# Tuning a nanobody against a thioredoxin-like protein

The target was a thiol-disulfide isomerase/thioredoxin-like protein from Ignavibacteriota, possibly a single domain of it. Its binding site combined helical surface with loops bearing polar side chains and an exposed phenylalanine.

Target sequence: MENQSIISFDEFQKFVEANPSVCFYLSTPKCNVCKILKPKVVELIGTKFPQIRFVYVDLNEAKEIAGQLSVFAVPTILIYFDSKEVIRASRNISLEMLGEQIERYYQLMFE

Starting nanobody: QVQLVESGGGLVQPGGSLRLSCAASGRTFSIGNLYMMAWFRQAPGQGLEAVATIIIPSGTTYYADSVKGRFTISRDNSKNTLYLQMNSLRAEDTAVYYCAAKENPLSEDGYWGQGTLVTVSS

Backbone model:
């Protein structure tokens, strides 16, 4: 369920088109900061924004995605609404700011 | 060990142009051997935005929709420098612009510069 295997950019695009809103958590297995932050992001999305689909992407397996989406650091969080990237959080991620940014788009789309 | 230093930022009027430079340095470091380089920007109180990216082996480029047709990413391997030509500048282009480089697809973190401020204002 949470381990959606998105490896190619074509799979990524199809997933984005099929879902009204998605949170992509871009990481690698060796990233310690990513391991600490991931459960906090899952909790934020699951409790405040339950209509957003959470997807973990392992960039070791999805190298094409890193280039196509310009991912230069892990973790990177990409939020898509209506098939468009509307939020990119990377480098010094604040969950409070992320939640505030998501809420604006979430209210417009679902409320 | 590897350093990216941006330059070329400043104050410009709407409709104007600027060219940003990102000089790469380090022992035996060459941008020609990288996987990709990019320009990012961050306006005050805003999130990070990927502006322009170049995949080094193929030369393929990607641009944010907000800058397509106005900005051009390029590089000069002999000068070890990445460029961003910014034309038809608008107030919403005001931001700190960062240069980033990624050595290979599996790197967890890339190299980032300290940023150069671009202000578009009358």

Initially, the binder surrounded target F72 with M36, A38, F40, T53, A100, K102 and W112, while its third complementarity-determining region (CDR3) reached toward target T28, K30 and N60. All structures and binding changes described here were computed rather than measured. Each candidate was made from, and compared with, the best design so far, called the incumbent.

## Candidate 1

The mutations were A to Y at position 38, L to S at position 106 and E to N at position 108. Binder A38 had touched target F72, L106 had rested against target N60 and K63, and E108 had hydrogen-bonded to target T28, C31 and V74. The binder's predicted hold became far weaker. No reliable pose emerged, perhaps because tyrosine crowded target F72 or the shorter CDR3 side chains lost their partners.

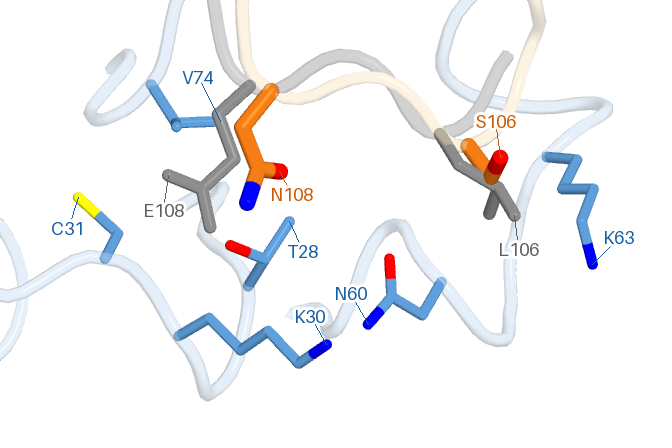
L to S at position 106 and E to N at position 108 are overlaid on the earlier pose (old side chains gray, new orange) near target T28, C31, N60 and V74 (blue). Each close-up shows one of several predicted models, with close polar atoms joined by dashes; a bond that most other predictions lack is treated as absent in the text.

## Candidate 2

This candidate combined T to Y at position 53 with G to W at position 110. Binder T53, in CDR2, had hydrogen-bonded to target S70, and G110 had bonded backbone to backbone with target F72. Predicted binding moved sharply downward. The binder could not be placed confidently, and either ring may have been too bulky.

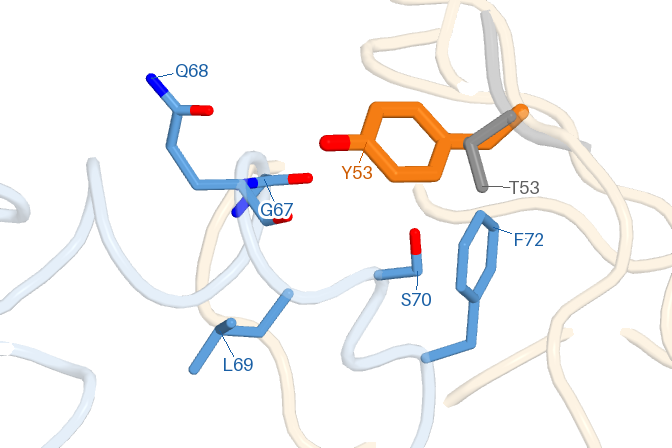
T to Y at position 53 is overlaid on the earlier pose near target G67, S70 and F72.

## Candidate 3

Y to F at position 35 came with N to G at position 104. Binder Y35, in CDR1, had lain against target G67, while N104 had no steady contact. The prediction called for greatly reduced binding. The pose was uncertain, and the earlier contacts did not explain the loss, although glycine might have loosened CDR3.

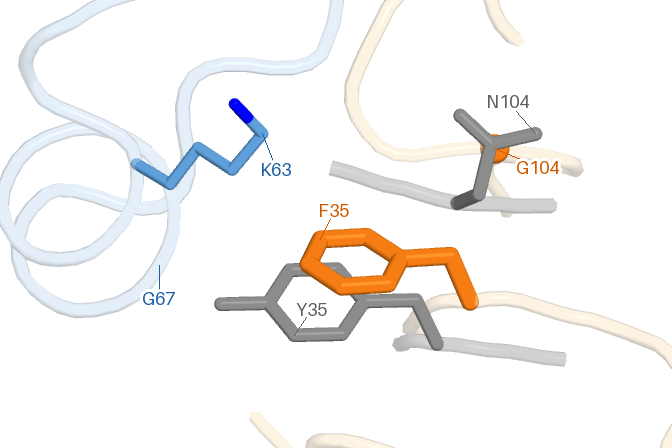
Y to F at position 35 and N to G at position 104 appear with target K63 and G67.

## Candidate 4

The mutations were M to R at position 36 and G to A at position 110. Binder M36 had touched target G67 and F72, and G110 had bonded to the latter's backbone. The pair was predicted to strongly disfavor complex formation. With no dependable pose, a buried charge and a constrained backbone both remained plausible causes.

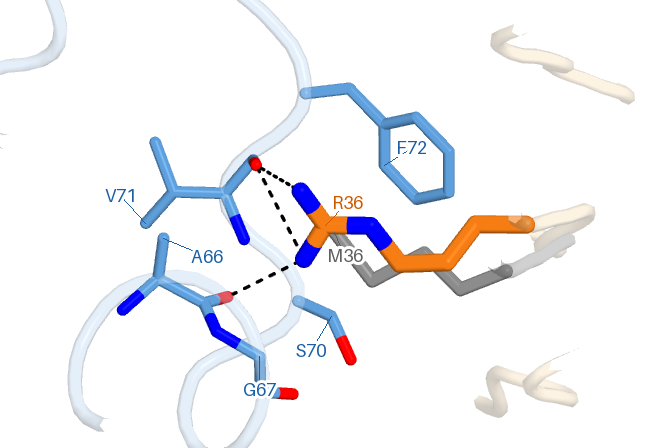
M to R at position 36 appears with target G67, V71 and F72.

## Candidate 5

M to Y at position 37 accompanied D to W at position 109. Both original residues had grazed target F72, and binder D109 had also brushed target A73 and V74. The prediction marked this as probably a far worse binder. Its placement was unresolved, but the larger rings may have disturbed the nanobody's own packing.

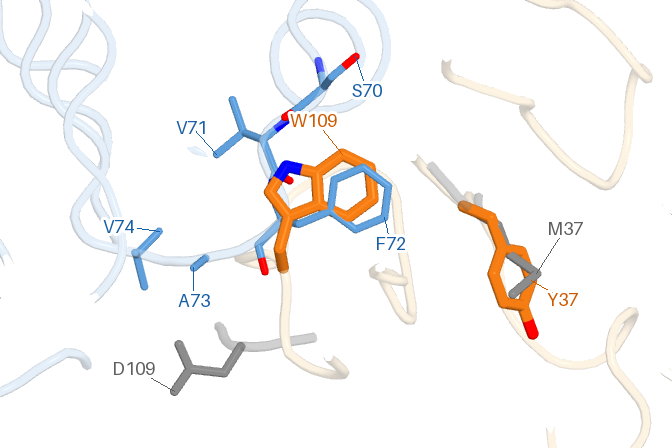
M to Y at position 37 and D to W at position 109 are overlaid on the earlier pose near target F72, A73 and V74.

## Candidate 6

This candidate carried K to W at position 102 and L to S at position 106. Binder K102 had lain against target F72 and hydrogen-bonded to the target V71 backbone, while L106 had touched target N60 and K63. The modelled hold was far weaker. No convincing pose formed, possibly through loss of lysine's flexible donor or leucine's packing.

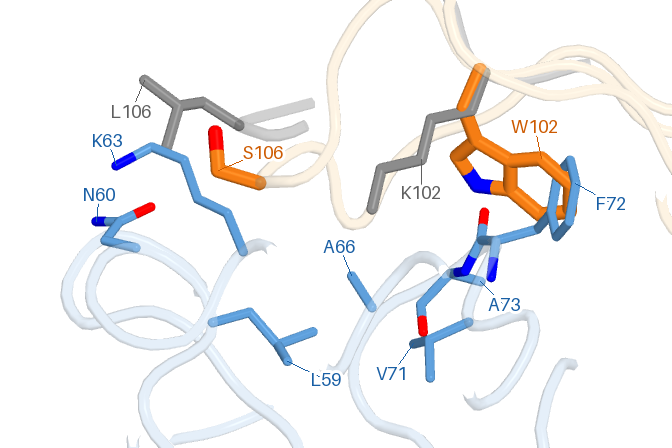
K to W at position 102 and L to S at position 106 are overlaid on the earlier pose near target N60, K63, V71 and F72.

## Candidate 7

The sole mutation, L to D at position 106, replaced the leucine beside target N60 and K63. Predicted binding moved upward, and this candidate became the incumbent.

Binder D106 hydrogen-bonded to target T28 and N60 and rested against target K30, suggesting that a carboxylate suited this polar patch better than a hydrocarbon. Among other shifts, binder K102 moved its hydrogen bond from the backbone of target V71 to that of F72, and binder Y35 and P105 gained contacts with target K63 and N60, respectively.

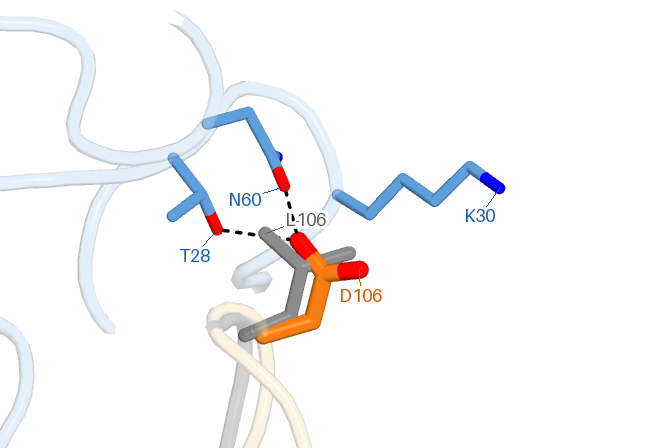
L to D at position 106 appears with target T28, K30 and N60, with the old binder overlaid on the new pose.

## Candidate 8

The mutations were M to F at position 37, Y to T at position 62 and P to H at position 105. Binder M37 had grazed target F72, Y62 had covered target E64, G67 and Q68, and P105 had touched target N60. The predicted call was a large reduction in binding. The pose was unreliable, and losing tyrosine's broad contact with the helix was only one possible cause.

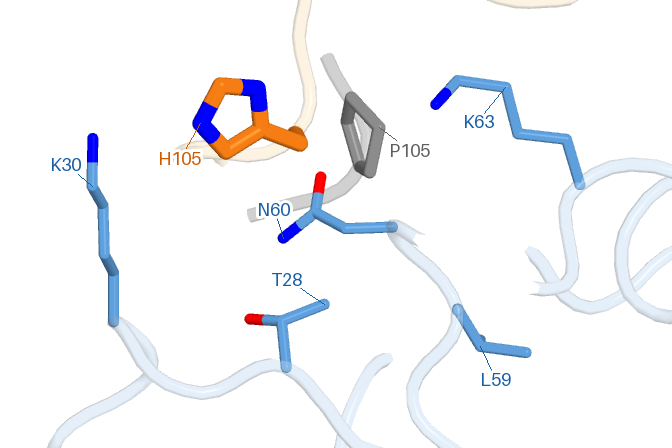
P to H at position 105 is overlaid on the earlier pose near target L59, N60 and K63.

## Candidate 9

K to F at position 102 joined E to I at position 108. Binder K102 had bonded to the target F72 backbone, while E108 had touched target V33 and paired backbones with target V74. In the prediction, complex formation was heavily disfavored. No trustworthy arrangement appeared, perhaps because CDR3 needed a polar side chain at one or both positions.

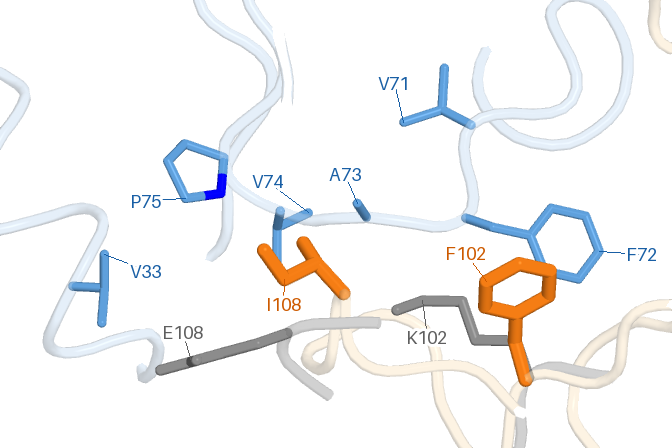
K to F at position 102 and E to I at position 108 are overlaid on the earlier pose near target V33, F72 and V74.

## Candidate 10

This candidate combined Y to D at position 35, M to F at position 37 and K to L at position 102. Binder Y35 had touched target K63, while M37 had skimmed target F72 and K102 had bonded to its backbone. It was computed to be probably a much poorer binder. Its pose stayed uncertain, though losing the ring at position 35 or the lysine's hydrogen bond could have mattered.

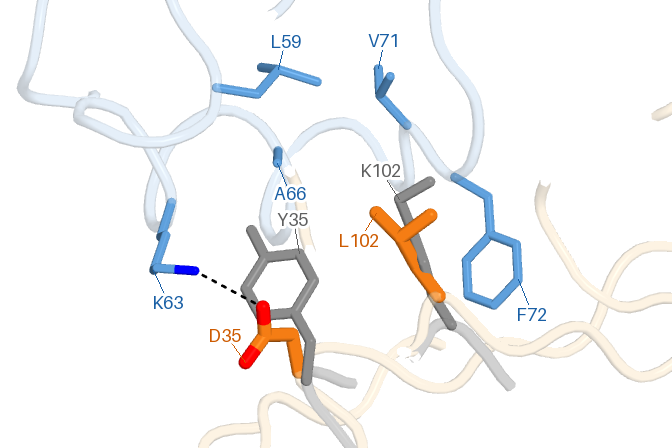
Y to D at position 35 and K to L at position 102 appear with target K63, A66 and F72.

## Candidate 11

The mutations were A to R at position 100, K to M at position 102 and D to N at position 106. Binder A100 and K102 had flanked target F72, and D106 had bonded to target T28 and N60. The predicted hold was weaker.

Binder R100 and M102 still touched target F72, but the lysine's hydrogen bond was gone. Binder N106 bonded only to target T28, and E108 lost its backbone bond to target V74. These losses may have outweighed gains such as a bond from binder Y35 to the target L59 backbone.

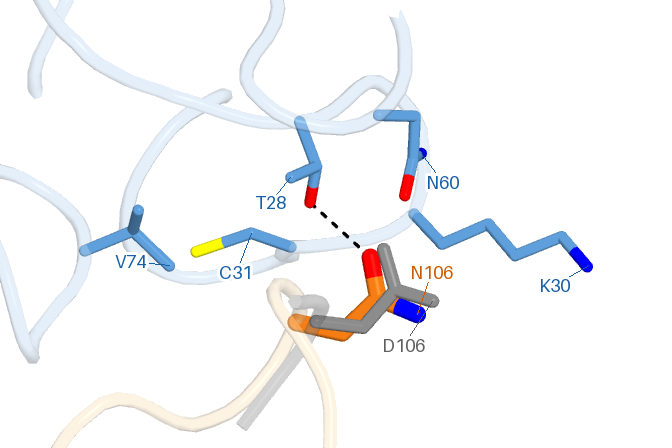
D to N at position 106 appears with target T28, K30 and N60.

## Candidate 12

P to V at position 105 replaced a CDR3 proline that had touched target N60. Computed binding moved downward. The valine reached both target L59 and N60, so the contacts did not explain the decline.

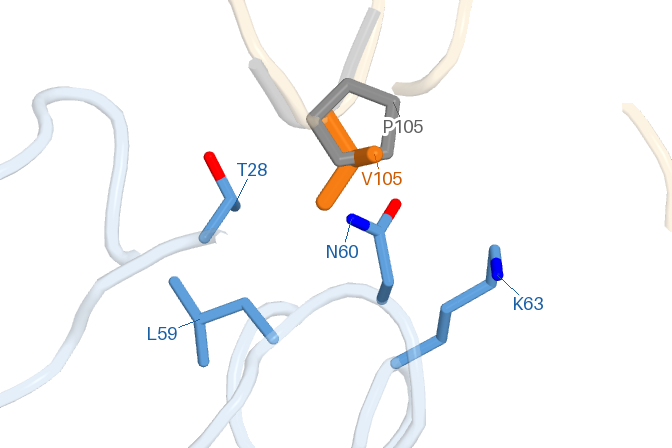
P to V at position 105 appears with target L59 and N60.

## Candidate 13

M to V at position 36 altered a CDR1 neighbor of target F72. The prediction called for much less binding. No clear pose remained, suggesting that short, branched valine could not reproduce methionine's fit.

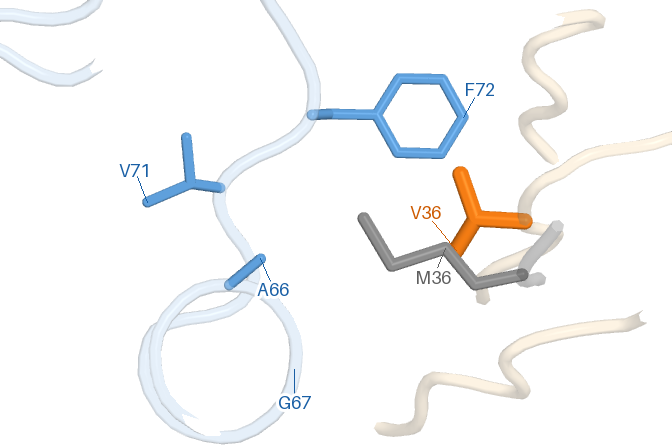
M to V at position 36 appears with target A66, V71 and F72.

## Candidate 14

M to Y at position 36 replaced the same contact with target F72. It was expected to strongly disfavor complex formation. The pose was again unresolved. Together with the valine and arginine candidates, this suggested a need for a flexible, uncharged side chain of methionine's size.

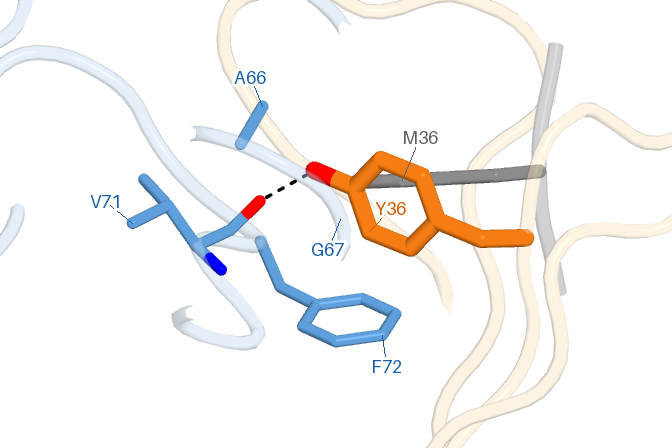
M to Y at position 36 appears with target A66, V71 and F72.

## Candidate 15

A to S at position 100 added a hydroxyl to a residue lying against target F72. The prediction indicated a probably neutral change, and the incumbent stayed. Serine kept the contact, presumably because it was still small enough to fit.

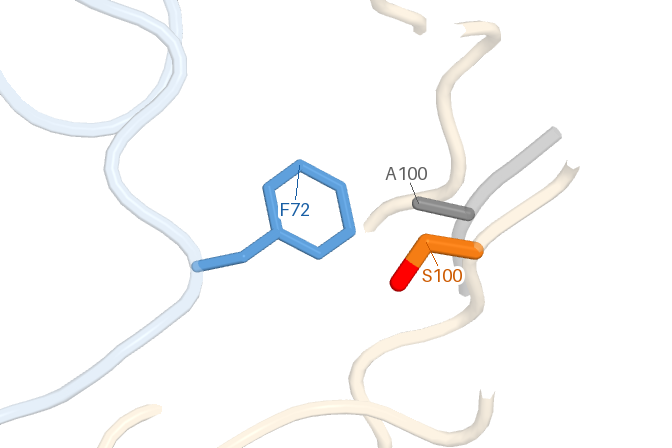
A to S at position 100 appears with target F72.

## Candidate 16

Y to F at position 35 was paired with P to V at position 105. The original residues had touched target K63 and N60, respectively. The predicted hold was stronger, making this candidate the incumbent.

Binder F35 now also touched target A66, and V105 added target L59. Binder M36 reached target V71, and G110 paired backbones with target F72. Since the valine alone had lowered predicted binding, phenylalanine appeared to make the difference in this setting, perhaps by allowing closer nonpolar packing. In candidate 3, it had come with a different partner mutation and parent design.

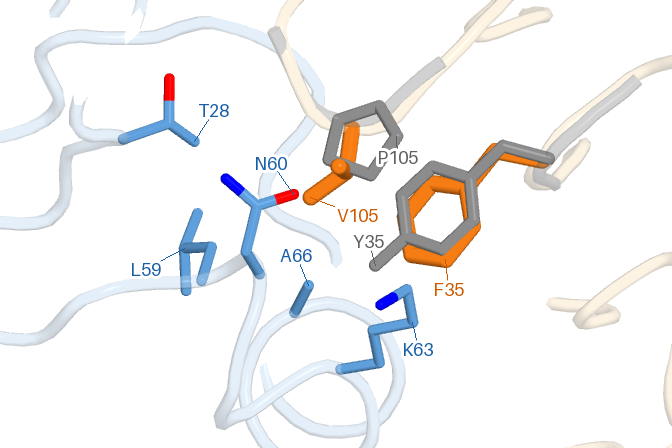
Y to F at position 35 and P to V at position 105 appear with target L59, N60, K63 and A66.

## Candidate 17

The mutations were N to S at position 33, T to S at position 60 and S to A at position 107. Binder N33 and T60 had lacked steady contacts, and S107 had brushed target A73 and V74. Predicted binding moved upward, and all three mutations entered the incumbent. Neither new serine engaged the target steadily, and binder A107 only grazed target F72 and V74, leaving the gain unexplained by contacts.

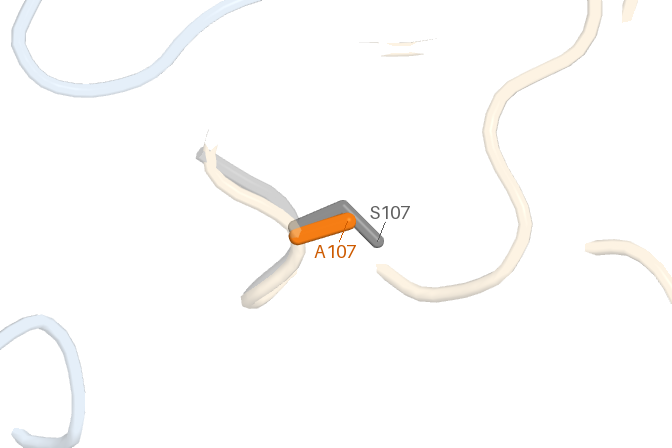
S to A at position 107 appears with no target residue close enough to draw.

## Candidate 18

T to H at position 53 came with K to L at position 102. Binder T53 had touched target G67 and hydrogen-bonded to target S70, while K102 had bonded to the target F72 backbone. Complex formation was predicted to be strongly disfavored. The binder found no reliable placement, possibly because histidine crowded the site or leucine could not supply the hydrogen bond.

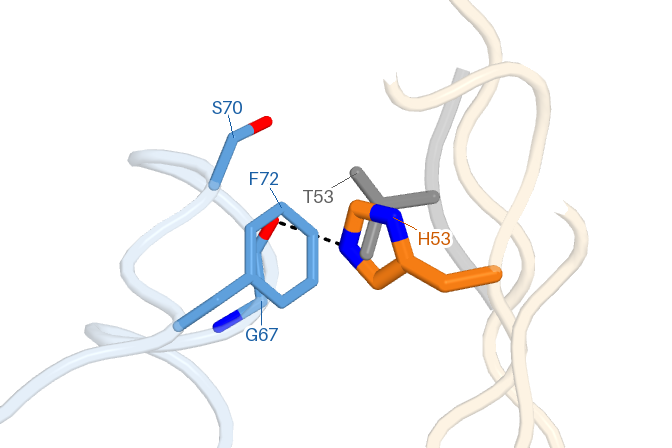
T to H at position 53 appears with target G67, S70 and F72.

## What the target wanted

Candidate 17 was the best design, carrying S33, F35, S60, V105, D106 and A107. Its predicted binding was far better than the starting design's, although its modelled interface was only moderately confident.

Final sequence: QVQLVESGGGLVQPGGSLRLSCAASGRTFSIGSLFMMAWFRQAPGQGLEAVATIIIPSGSTYYADSVKGRFTISRDNSKNTLYLQMNSLRAEDTAVYYCAAKENVDAEDGYWGQGTLVTVSS

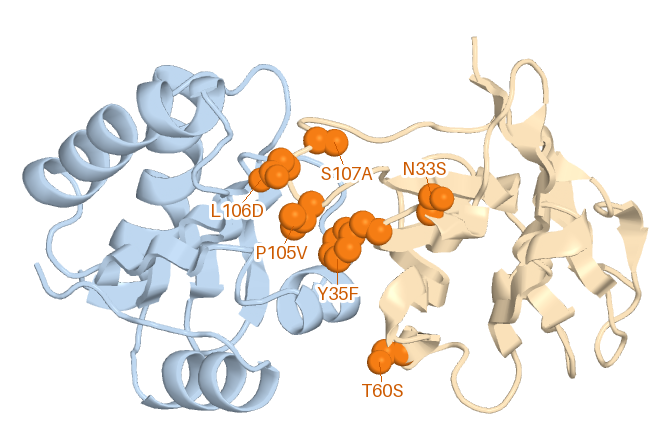
The whole final complex shows the target in pale blue, the binder in pale orange and the side chains that differ from the start as orange spheres.

The predictions favored a binder that cradled target F72 with flexible M36, aromatic F40, small residues at positions 38 and 100, and K102, which supplied both packing and a hydrogen bond to the target backbone. At the polar patch of target T28, K30 and N60, they preferred aspartate to leucine at binder position 106. Nonpolar F35 and V105 together suited the surface around target L59 and A66, although the valine alone did not help.

Supporting contacts came from binder T53 bonding to target S70, binder I55 and Y62 covering the helix around target G67, binder E108 pairing backbones with target V74, and binder D109 forming a salt bridge with target R91.

The predictions disfavored every replacement tried for binder M36. They also argued against adding bulk around target F72 or replacing binder K102 or E108, although those mutations were only tested alongside others.